Designing a minibinder for a Paludibacterium yongneupense acyltransferase

How does a small helical protein cover a surface that is both oily and charged? This site on an acyltransferase from Paludibacterium yongneupense mixes aromatic and aliphatic side chains with arginines, beside a loop with exposed backbone. Burying hydrophobic groups is generally favourable, but polar groups that lose their water need new partners.

The target sequence, which may be a single domain of the enzyme: MSRSMVRIICSKGGRFMQAFIQRWKALRNGAWISLGATLEIEPGGVLKVGRGVRIIRGSLVTVQKGAELVLEDGVWIGPYNIIYCAEHIHIGRNTRISHFCSIVDNNYDFRAGEDYFTAPKKTGGISIGRNSWLGAGSTVLRGVTIGEYCVLGANTLLQRGSLPAGTLCARTPDENRYSRIFAD

The 63-residue starting binder: MLEMMKEFVNAMSPDDKKLIAKYIVVESDDPELNKKMKAALKAGDADKMGDLILEFSEQMMNQ

Computed backbone of the complex, before any changes:
């Protein structure tokens, strides 16, 4: 239900006061943002947090100007994750992100002869369906769509493309391996 | 800075103070503060919870 989400935006005041208000707003909505997590929300960026959402210590969540990050009810962001939202990232109900994952919806358009910091950014939304599980160390890049009930094995790299609902995507020592979790 | 936090905490309802107090017990690694906060929670002492929330805030601002 959309009215159950808390909108966390850039507010005026010192760093500690902003962090305190963010956690207080989340708590009043049944969400829990660890004191050890870092939220960097630029003016014009929006973080929407559903009920039961947890963001655990060590995680860094960045929402850039004009960007929107949506964490639906029950989403679990484990410790030491990086979520870098420059356009739009949507994580569906009850999805769990283990630890040391990177979910990044942008990349610099880096070419020979261009300055790294002045190159234009390329963005693409990321969507992760409900009831999915991202294994530790996984990386999800711009433009990826992950269906519901998906499981990523540890250290899985997903580049542009989609995983159908109910897919297990896991790495072997040499390459990524794919299996359907649910029988047809 | 602490004055603004004091005003913010004093405006909290007893239920809000209880909610924040529980959060601090989980998030703080100060065993003495946590012992006092648990006692205030058990007693339902919202004024003491407020005082302890301010003590925690001061510790965090000084880090």
């Amino acid at each position: 239900m959309s009215r159950s989400m808390v909108r966390i935006i850039c507010s005026k005041g010192g760093r500690f006061m902003q962090a305190f208000i963010q956690r207080w707003k989340a708590l009043r909505n049944g969400a829990w943002i660890s004191l050890g997590a870092t939220l960097e929300i630029e003016p014009g960026g929006v973080l929407k947090v559903g009920r039961g959402v947890r963001i655990i210590r060590g995680s860094l969540v960045t929402v850039q100007k004009g960007a929107e990050l949506v964490l639906e009810d029950g989403v679990w962001i484990g410790p030491y994750n990086i979520i870098y939202c420059a356009e739009h990232i949507h994580i569906g109900r009850n999805t769990r992100i283990s630890h040391f994952c990177s979910i990044v919806d942008n990349n610099y358009d880096f070419r020979a002869g261009e300055d790294y910091f002045t190159a234009p950014k390329k963005t693409g939304g990321i969507s992760i369906g409900r009831n999915s599980w991202l294994g530790a160390g996984s990386t999800v890049l711009r433009g990826v769509t992950i269906g519901e009930y998906c499981v990523l094995g540890a250290n899985t790299l997903l580049q542009r493309g989609s995983l159908p609902a109910g897919t297990l995507c896991a790495r072997t020592p040499d390459e990524n391996r794919y299996s359907r979790i649910f029988a047809d | 800075m602490l004055e603004m936090m004091k005003e913010f905490v004093n405006a909290m309802s007893p239920d809000d103070k209880k909610l924040i107090a529980k959060y601090i017990v989980v998030e703080s690694d100060d065993p003495e503060l946590n012992k006092k906060m648990k006692a205030a929670l058990k007693a339902g002492d919202a004024d003491k919870m407020g005082d302890l929330i301010l003590e925690f805030s001061e510790q965090m601002m000084n880090q």

Every structure and binding outcome here comes from computation, and none from measurement.

At the start, binder helices 1 and 4 gather around the target's helical F16, M17 and F20, while binder helix 2 runs past the target's W24 and R28 to its W32–L35 loop. Each mutant is made from, and compared with, the best design so far, called the incumbent.

1. How does M60I affect the predicted favourability of binding? Result: It goes down. This helix 4 position touches the target's F16 with either side chain, so the contacts don't explain the drop. Branched isoleucine may adapt to the ring less easily than flexible methionine.

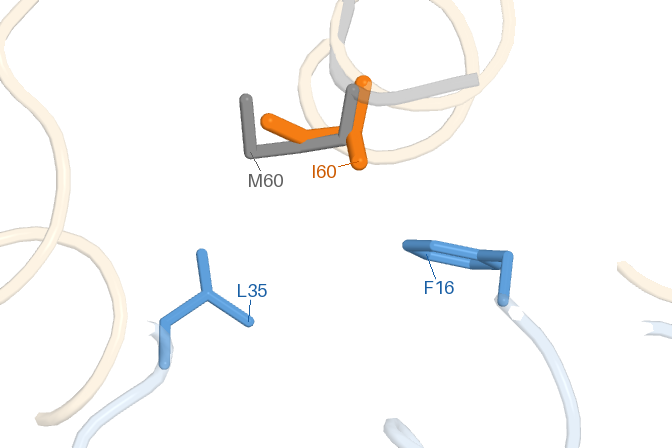
M60I beside target F16 and L35, with the old side chain gray, the new one orange and target residues blue. In every panel, a dashed line is a polar contact in that particular model; the description keeps to bonds found in a majority of the models.

2. Does F8H cost us anything in binding? Result: Yes, predicted binding weakens. On binder helix 1, F8 nestles among the target's M17, F20, I21 and W24. The smaller, more polar histidine keeps only I21, and probably covers this oily patch less well.

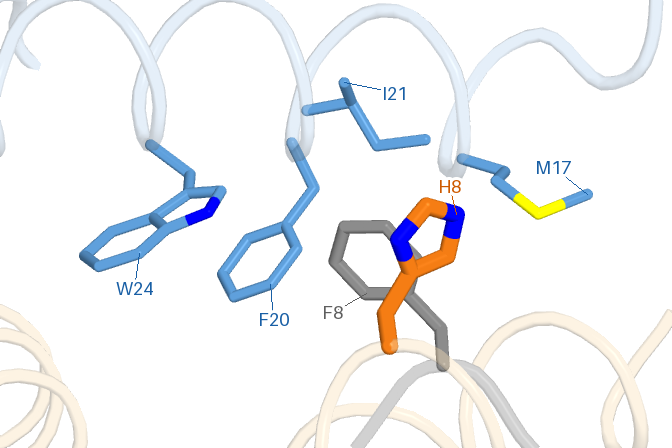
F8H with target M17, F20, I21 and W24.

3. Is the D16L mutant predicted to bind more strongly? Result: No, it appears to bind far more weakly. D16, on binder helix 2, forms a salt bridge with the target's R28. Leucine has no charge to offer, which may be why the mutant cannot be placed reliably on the target.

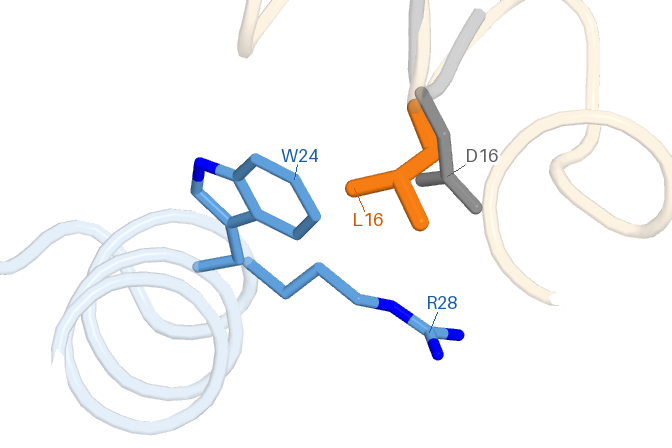
D16L next to target W24 and R28.

4. What does E27H do to the favourability of binding? Result: It is predicted to fall sharply. E27, on binder helix 2, hydrogen-bonds to the target's W32, S34 and L35 backbone. With histidine, the binding geometry becomes uncertain; a mostly neutral ring probably cannot reproduce the carboxylate's network.

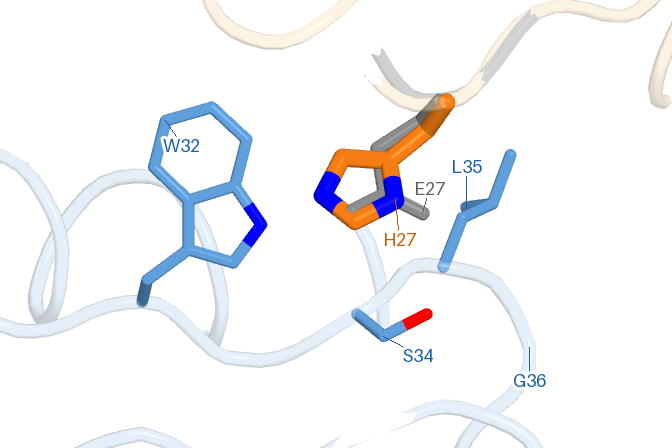
E27H overlaid on the incumbent's pose, with target W32, S34, L35 and G36.

5. Does D16W carry a cost in binding? Result: Yes, a large predicted loss. Tryptophan offers more surface than aspartate but cannot form the salt bridge to the target's R28, and no dependable complex emerges. As with leucine, the missing charge is a likely cause.

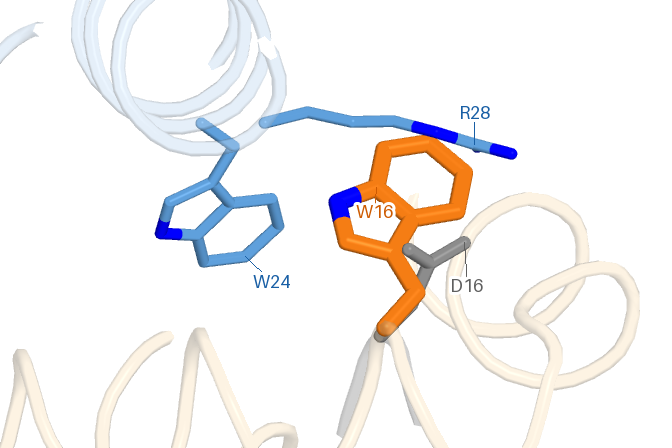
D16W alongside target W24 and R28.

6. Is V26K predicted to strengthen binding? Result: Yes, it appears to, and this mutant becomes the incumbent. Like valine, lysine at this helix 2 position lies against the target's W32, while the binder's Y23 gains a hydrogen bond to the target's R23. A long, positively charged side chain may suit the electron-rich tryptophan ring, though the contacts don't settle the reason.

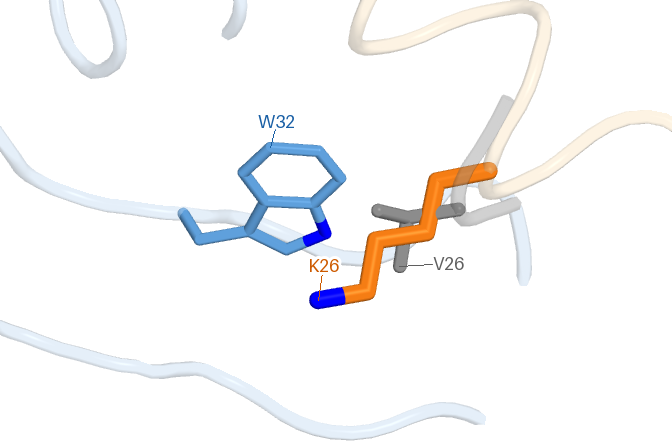
V26K beside target W32.

7. How does Y23L affect the computed favourability of binding? Result: It drops steeply. On binder helix 2, Y23 touches the target's R23, L27 and W32, and hydrogen-bonds to R23 and the backbone of I33 and L35. Leucine lacks both ring and hydroxyl, and either loss could explain why its binding mode is unresolved.

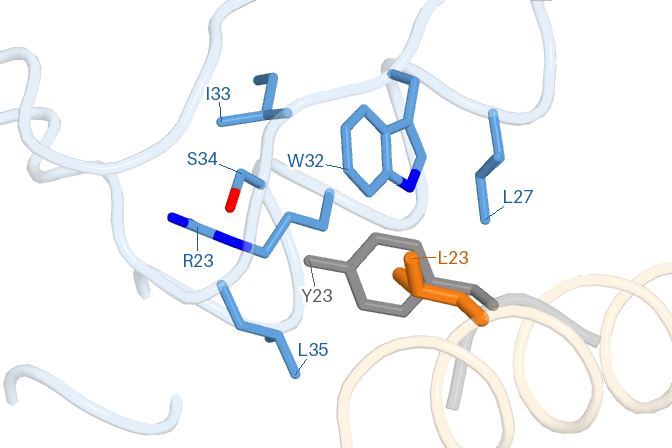
Y23L among target R23, L27 and W32 through L35.

8. Do we give up any binding with L19Y? Result: Yes, a great deal in the prediction. L19, on binder helix 2, rests against the target's L27 and R28. The mutant has no trustworthy placement, perhaps because tyrosine is too bulky for that space.

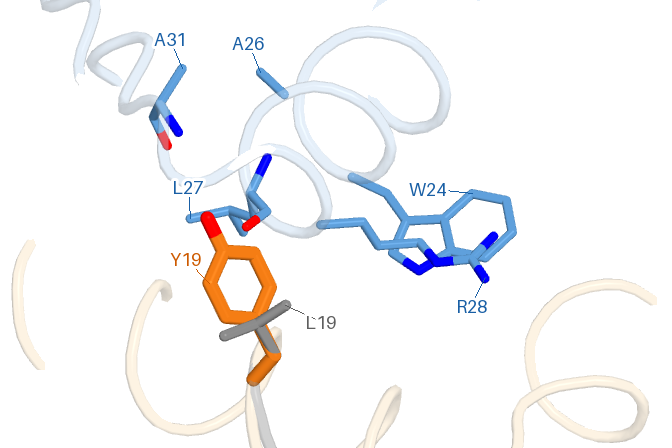
L19Y superimposed on the incumbent's pose, near target W24, L27 and R28.

9. Is the S57M mutant expected to bind more strongly? Result: No, it appears comparable, so the incumbent stays. On binder helix 4, methionine extends serine's contact with the target's F16 to M17 and F20. However, the binder's M5 and I20 lose touch with F20, so gains and losses may cancel.

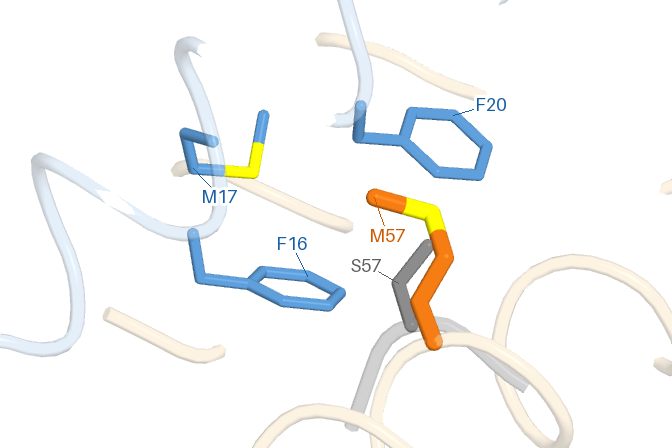
S57M with target F16, M17 and F20.

10. What happens to the favourability of binding with F56W? Result: It is predicted to rise, and the new incumbent carries both V26K and F56W. On binder helix 4, phenylalanine reaches only the target's L35, whereas tryptophan also meets F16 and F20. The larger ring plausibly helps by spanning the target's helix and loop. Elsewhere, binder D16 gains a hydrogen bond to target W24, and binder E27 loses its bond to target S34.

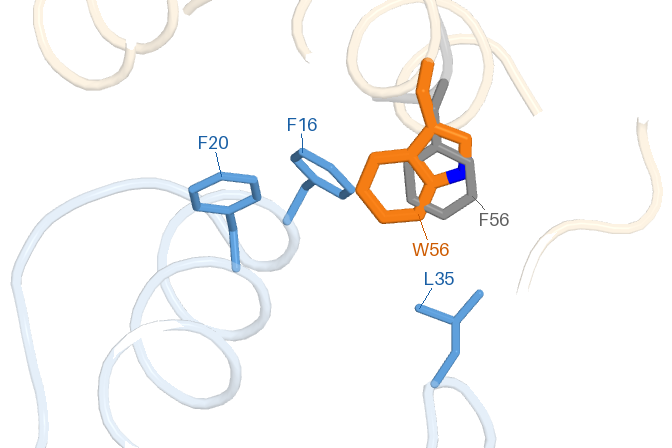
F56W with target F16, F20 and L35.

11. Does M60D cost us any binding? Result: Yes, predicted binding is much weaker. Methionine's contact with the target's F16 disappears, and aspartate only grazes the target's L35. A short, charged side chain is probably a poor match for these hydrophobic neighbours.

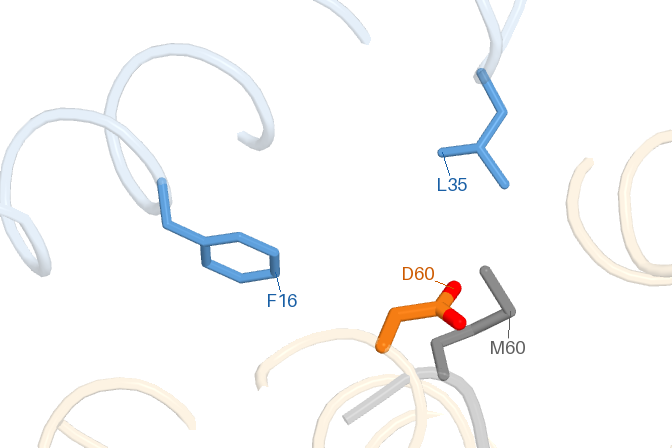
M60D near target F16 and L35.

12. Is E27D predicted to tighten binding? Result: No, the mutant appears to bind far more weakly. Aspartate keeps the charge and hydrogen-bonds to the target's S34 and L35 backbone, but loses glutamate's bond to W32. The bond between binder D16 and target W24 also goes. Reach seems to matter here along with charge.

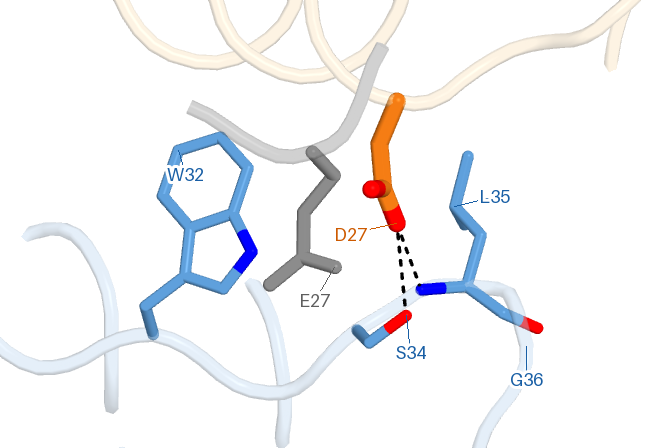
E27D beside target W32, S34, L35 and G36.

13. How does E27M affect the modelled favourability of binding? Result: It falls a long way. Methionine has roughly glutamate's length but cannot replace its hydrogen bonds to the target's W32 and L35 backbone, and the complex becomes uncertain. Length alone appears insufficient.

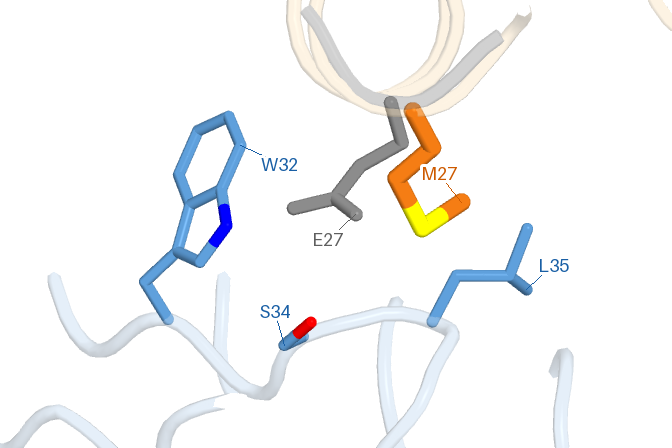
E27M laid over the incumbent's pose, with target W32, S34 and L35.

14. Is there a binding penalty for F8Y? Result: Yes, a heavy one is predicted. The ring keeps the target's I21 and W24 but trades F20 for M17, and the binder's W56 loses F20 too. Histidine also gave up F20, suggesting that polar rings sit poorly here.

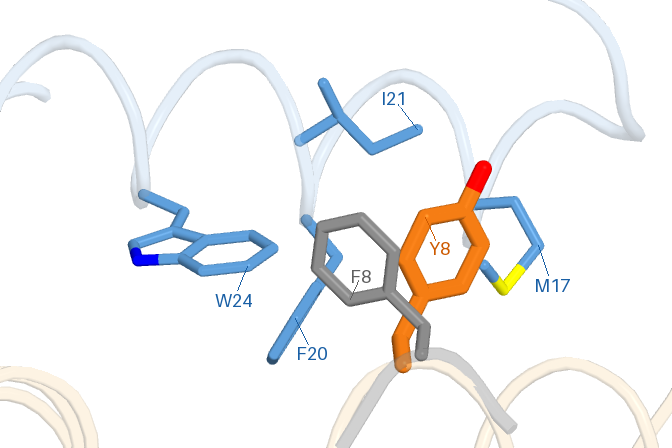
F8Y among target M17, F20, I21 and W24.

15. Is the M5A mutant predicted to bind more strongly? Result: No, it looks far weaker. From binder helix 1, methionine reaches the target's F16, M17 and F20. Alanine retains only M17, probably leaving the aromatic rings less well covered.

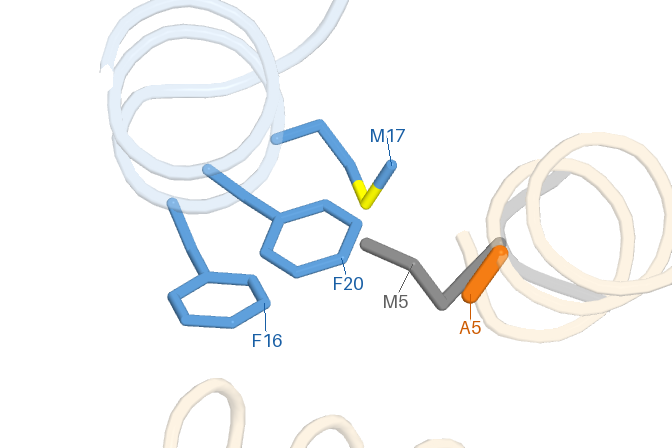
M5A next to target F16, M17 and F20.

16. What does S57A do to the favourability of binding? Result: It declines in the prediction. Both side chains touch the target's F16, so the direct contact offers no explanation. Shifts elsewhere may contribute, including binder W56 losing target L35.

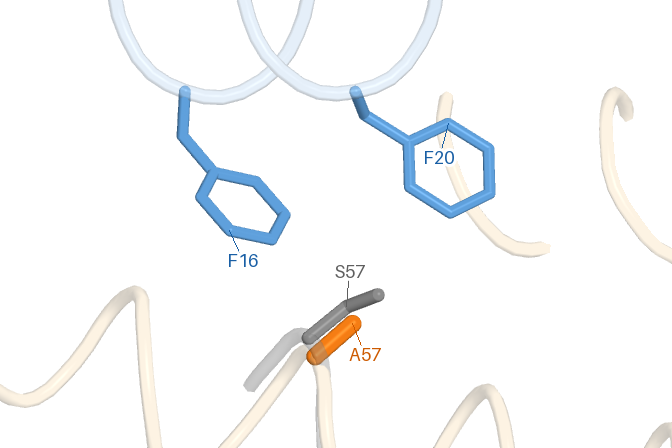
S57A alongside target F16 and F20.

17. Does E27Y cost us anything in binding? Result: Yes, the predicted loss is large. Tyrosine removes the carboxylate that bonds to the target's W32 and L35 backbone, and no reliable binding arrangement is found. A bulky, neutral ring seems ill suited to that job.

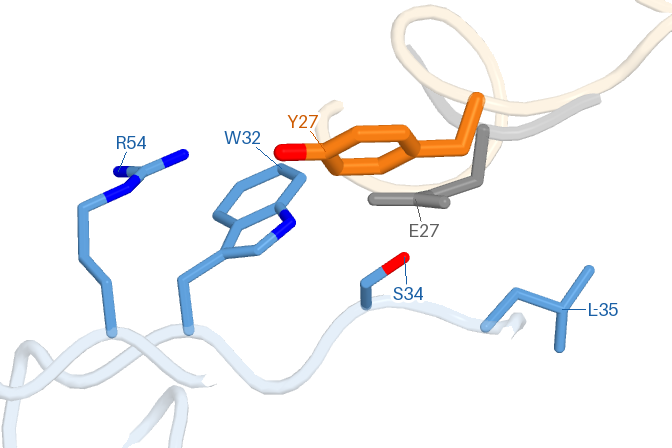
E27Y overlaid on the incumbent's pose, with target W32, S34, L35 and R54.

The best design carries V26K and F56W, and is predicted to bind far better than the start, with a confidently modelled interface.

Its sequence: MLEMMKEFVNAMSPDDKKLIAKYIVKESDDPELNKKMKAALKAGDADKMGDLILEWSEQMMNQ

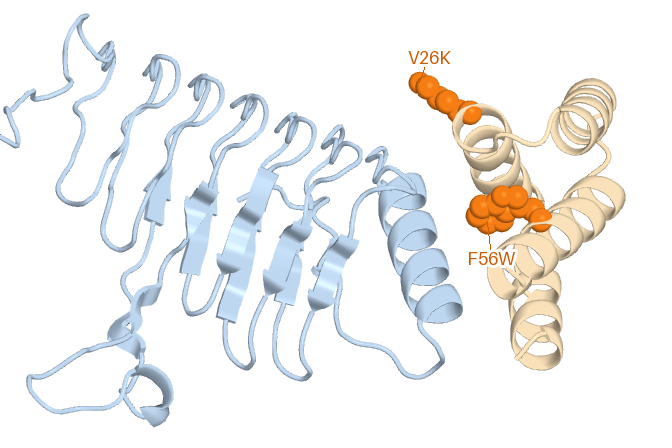
The final complex, with the target pale blue, the binder pale orange and the changed side chains, K26 and W56, as orange spheres.

What does this target want from a binder? Over its hydrophobic patch, around F16, F20 and W24, the predictions favour substantial nonpolar side chains: the binder's M5, F8, W56 and M60. They disfavour trimming position 5 to alanine, a polar ring at 8, and isoleucine or aspartate at 60. At 57, neither replacement improves on serine. The binder's M12, I20, I53 and M61 also touch this patch but are untested.

Along binder helix 2, the predictions favour specific partners: D16 pairing with the target's R28, a compact L19 beside it, and Y23 and E27 hydrogen-bonding to the target's loop. Lysine is preferred to valine at 26, despite lying near the target's like-charged R54. Every replacement tried at binder positions 16, 19, 23 and 27 brings a large predicted loss, so the predictions argue against trading either acid for hydrophobic bulk, or even shortening the glutamate by one carbon.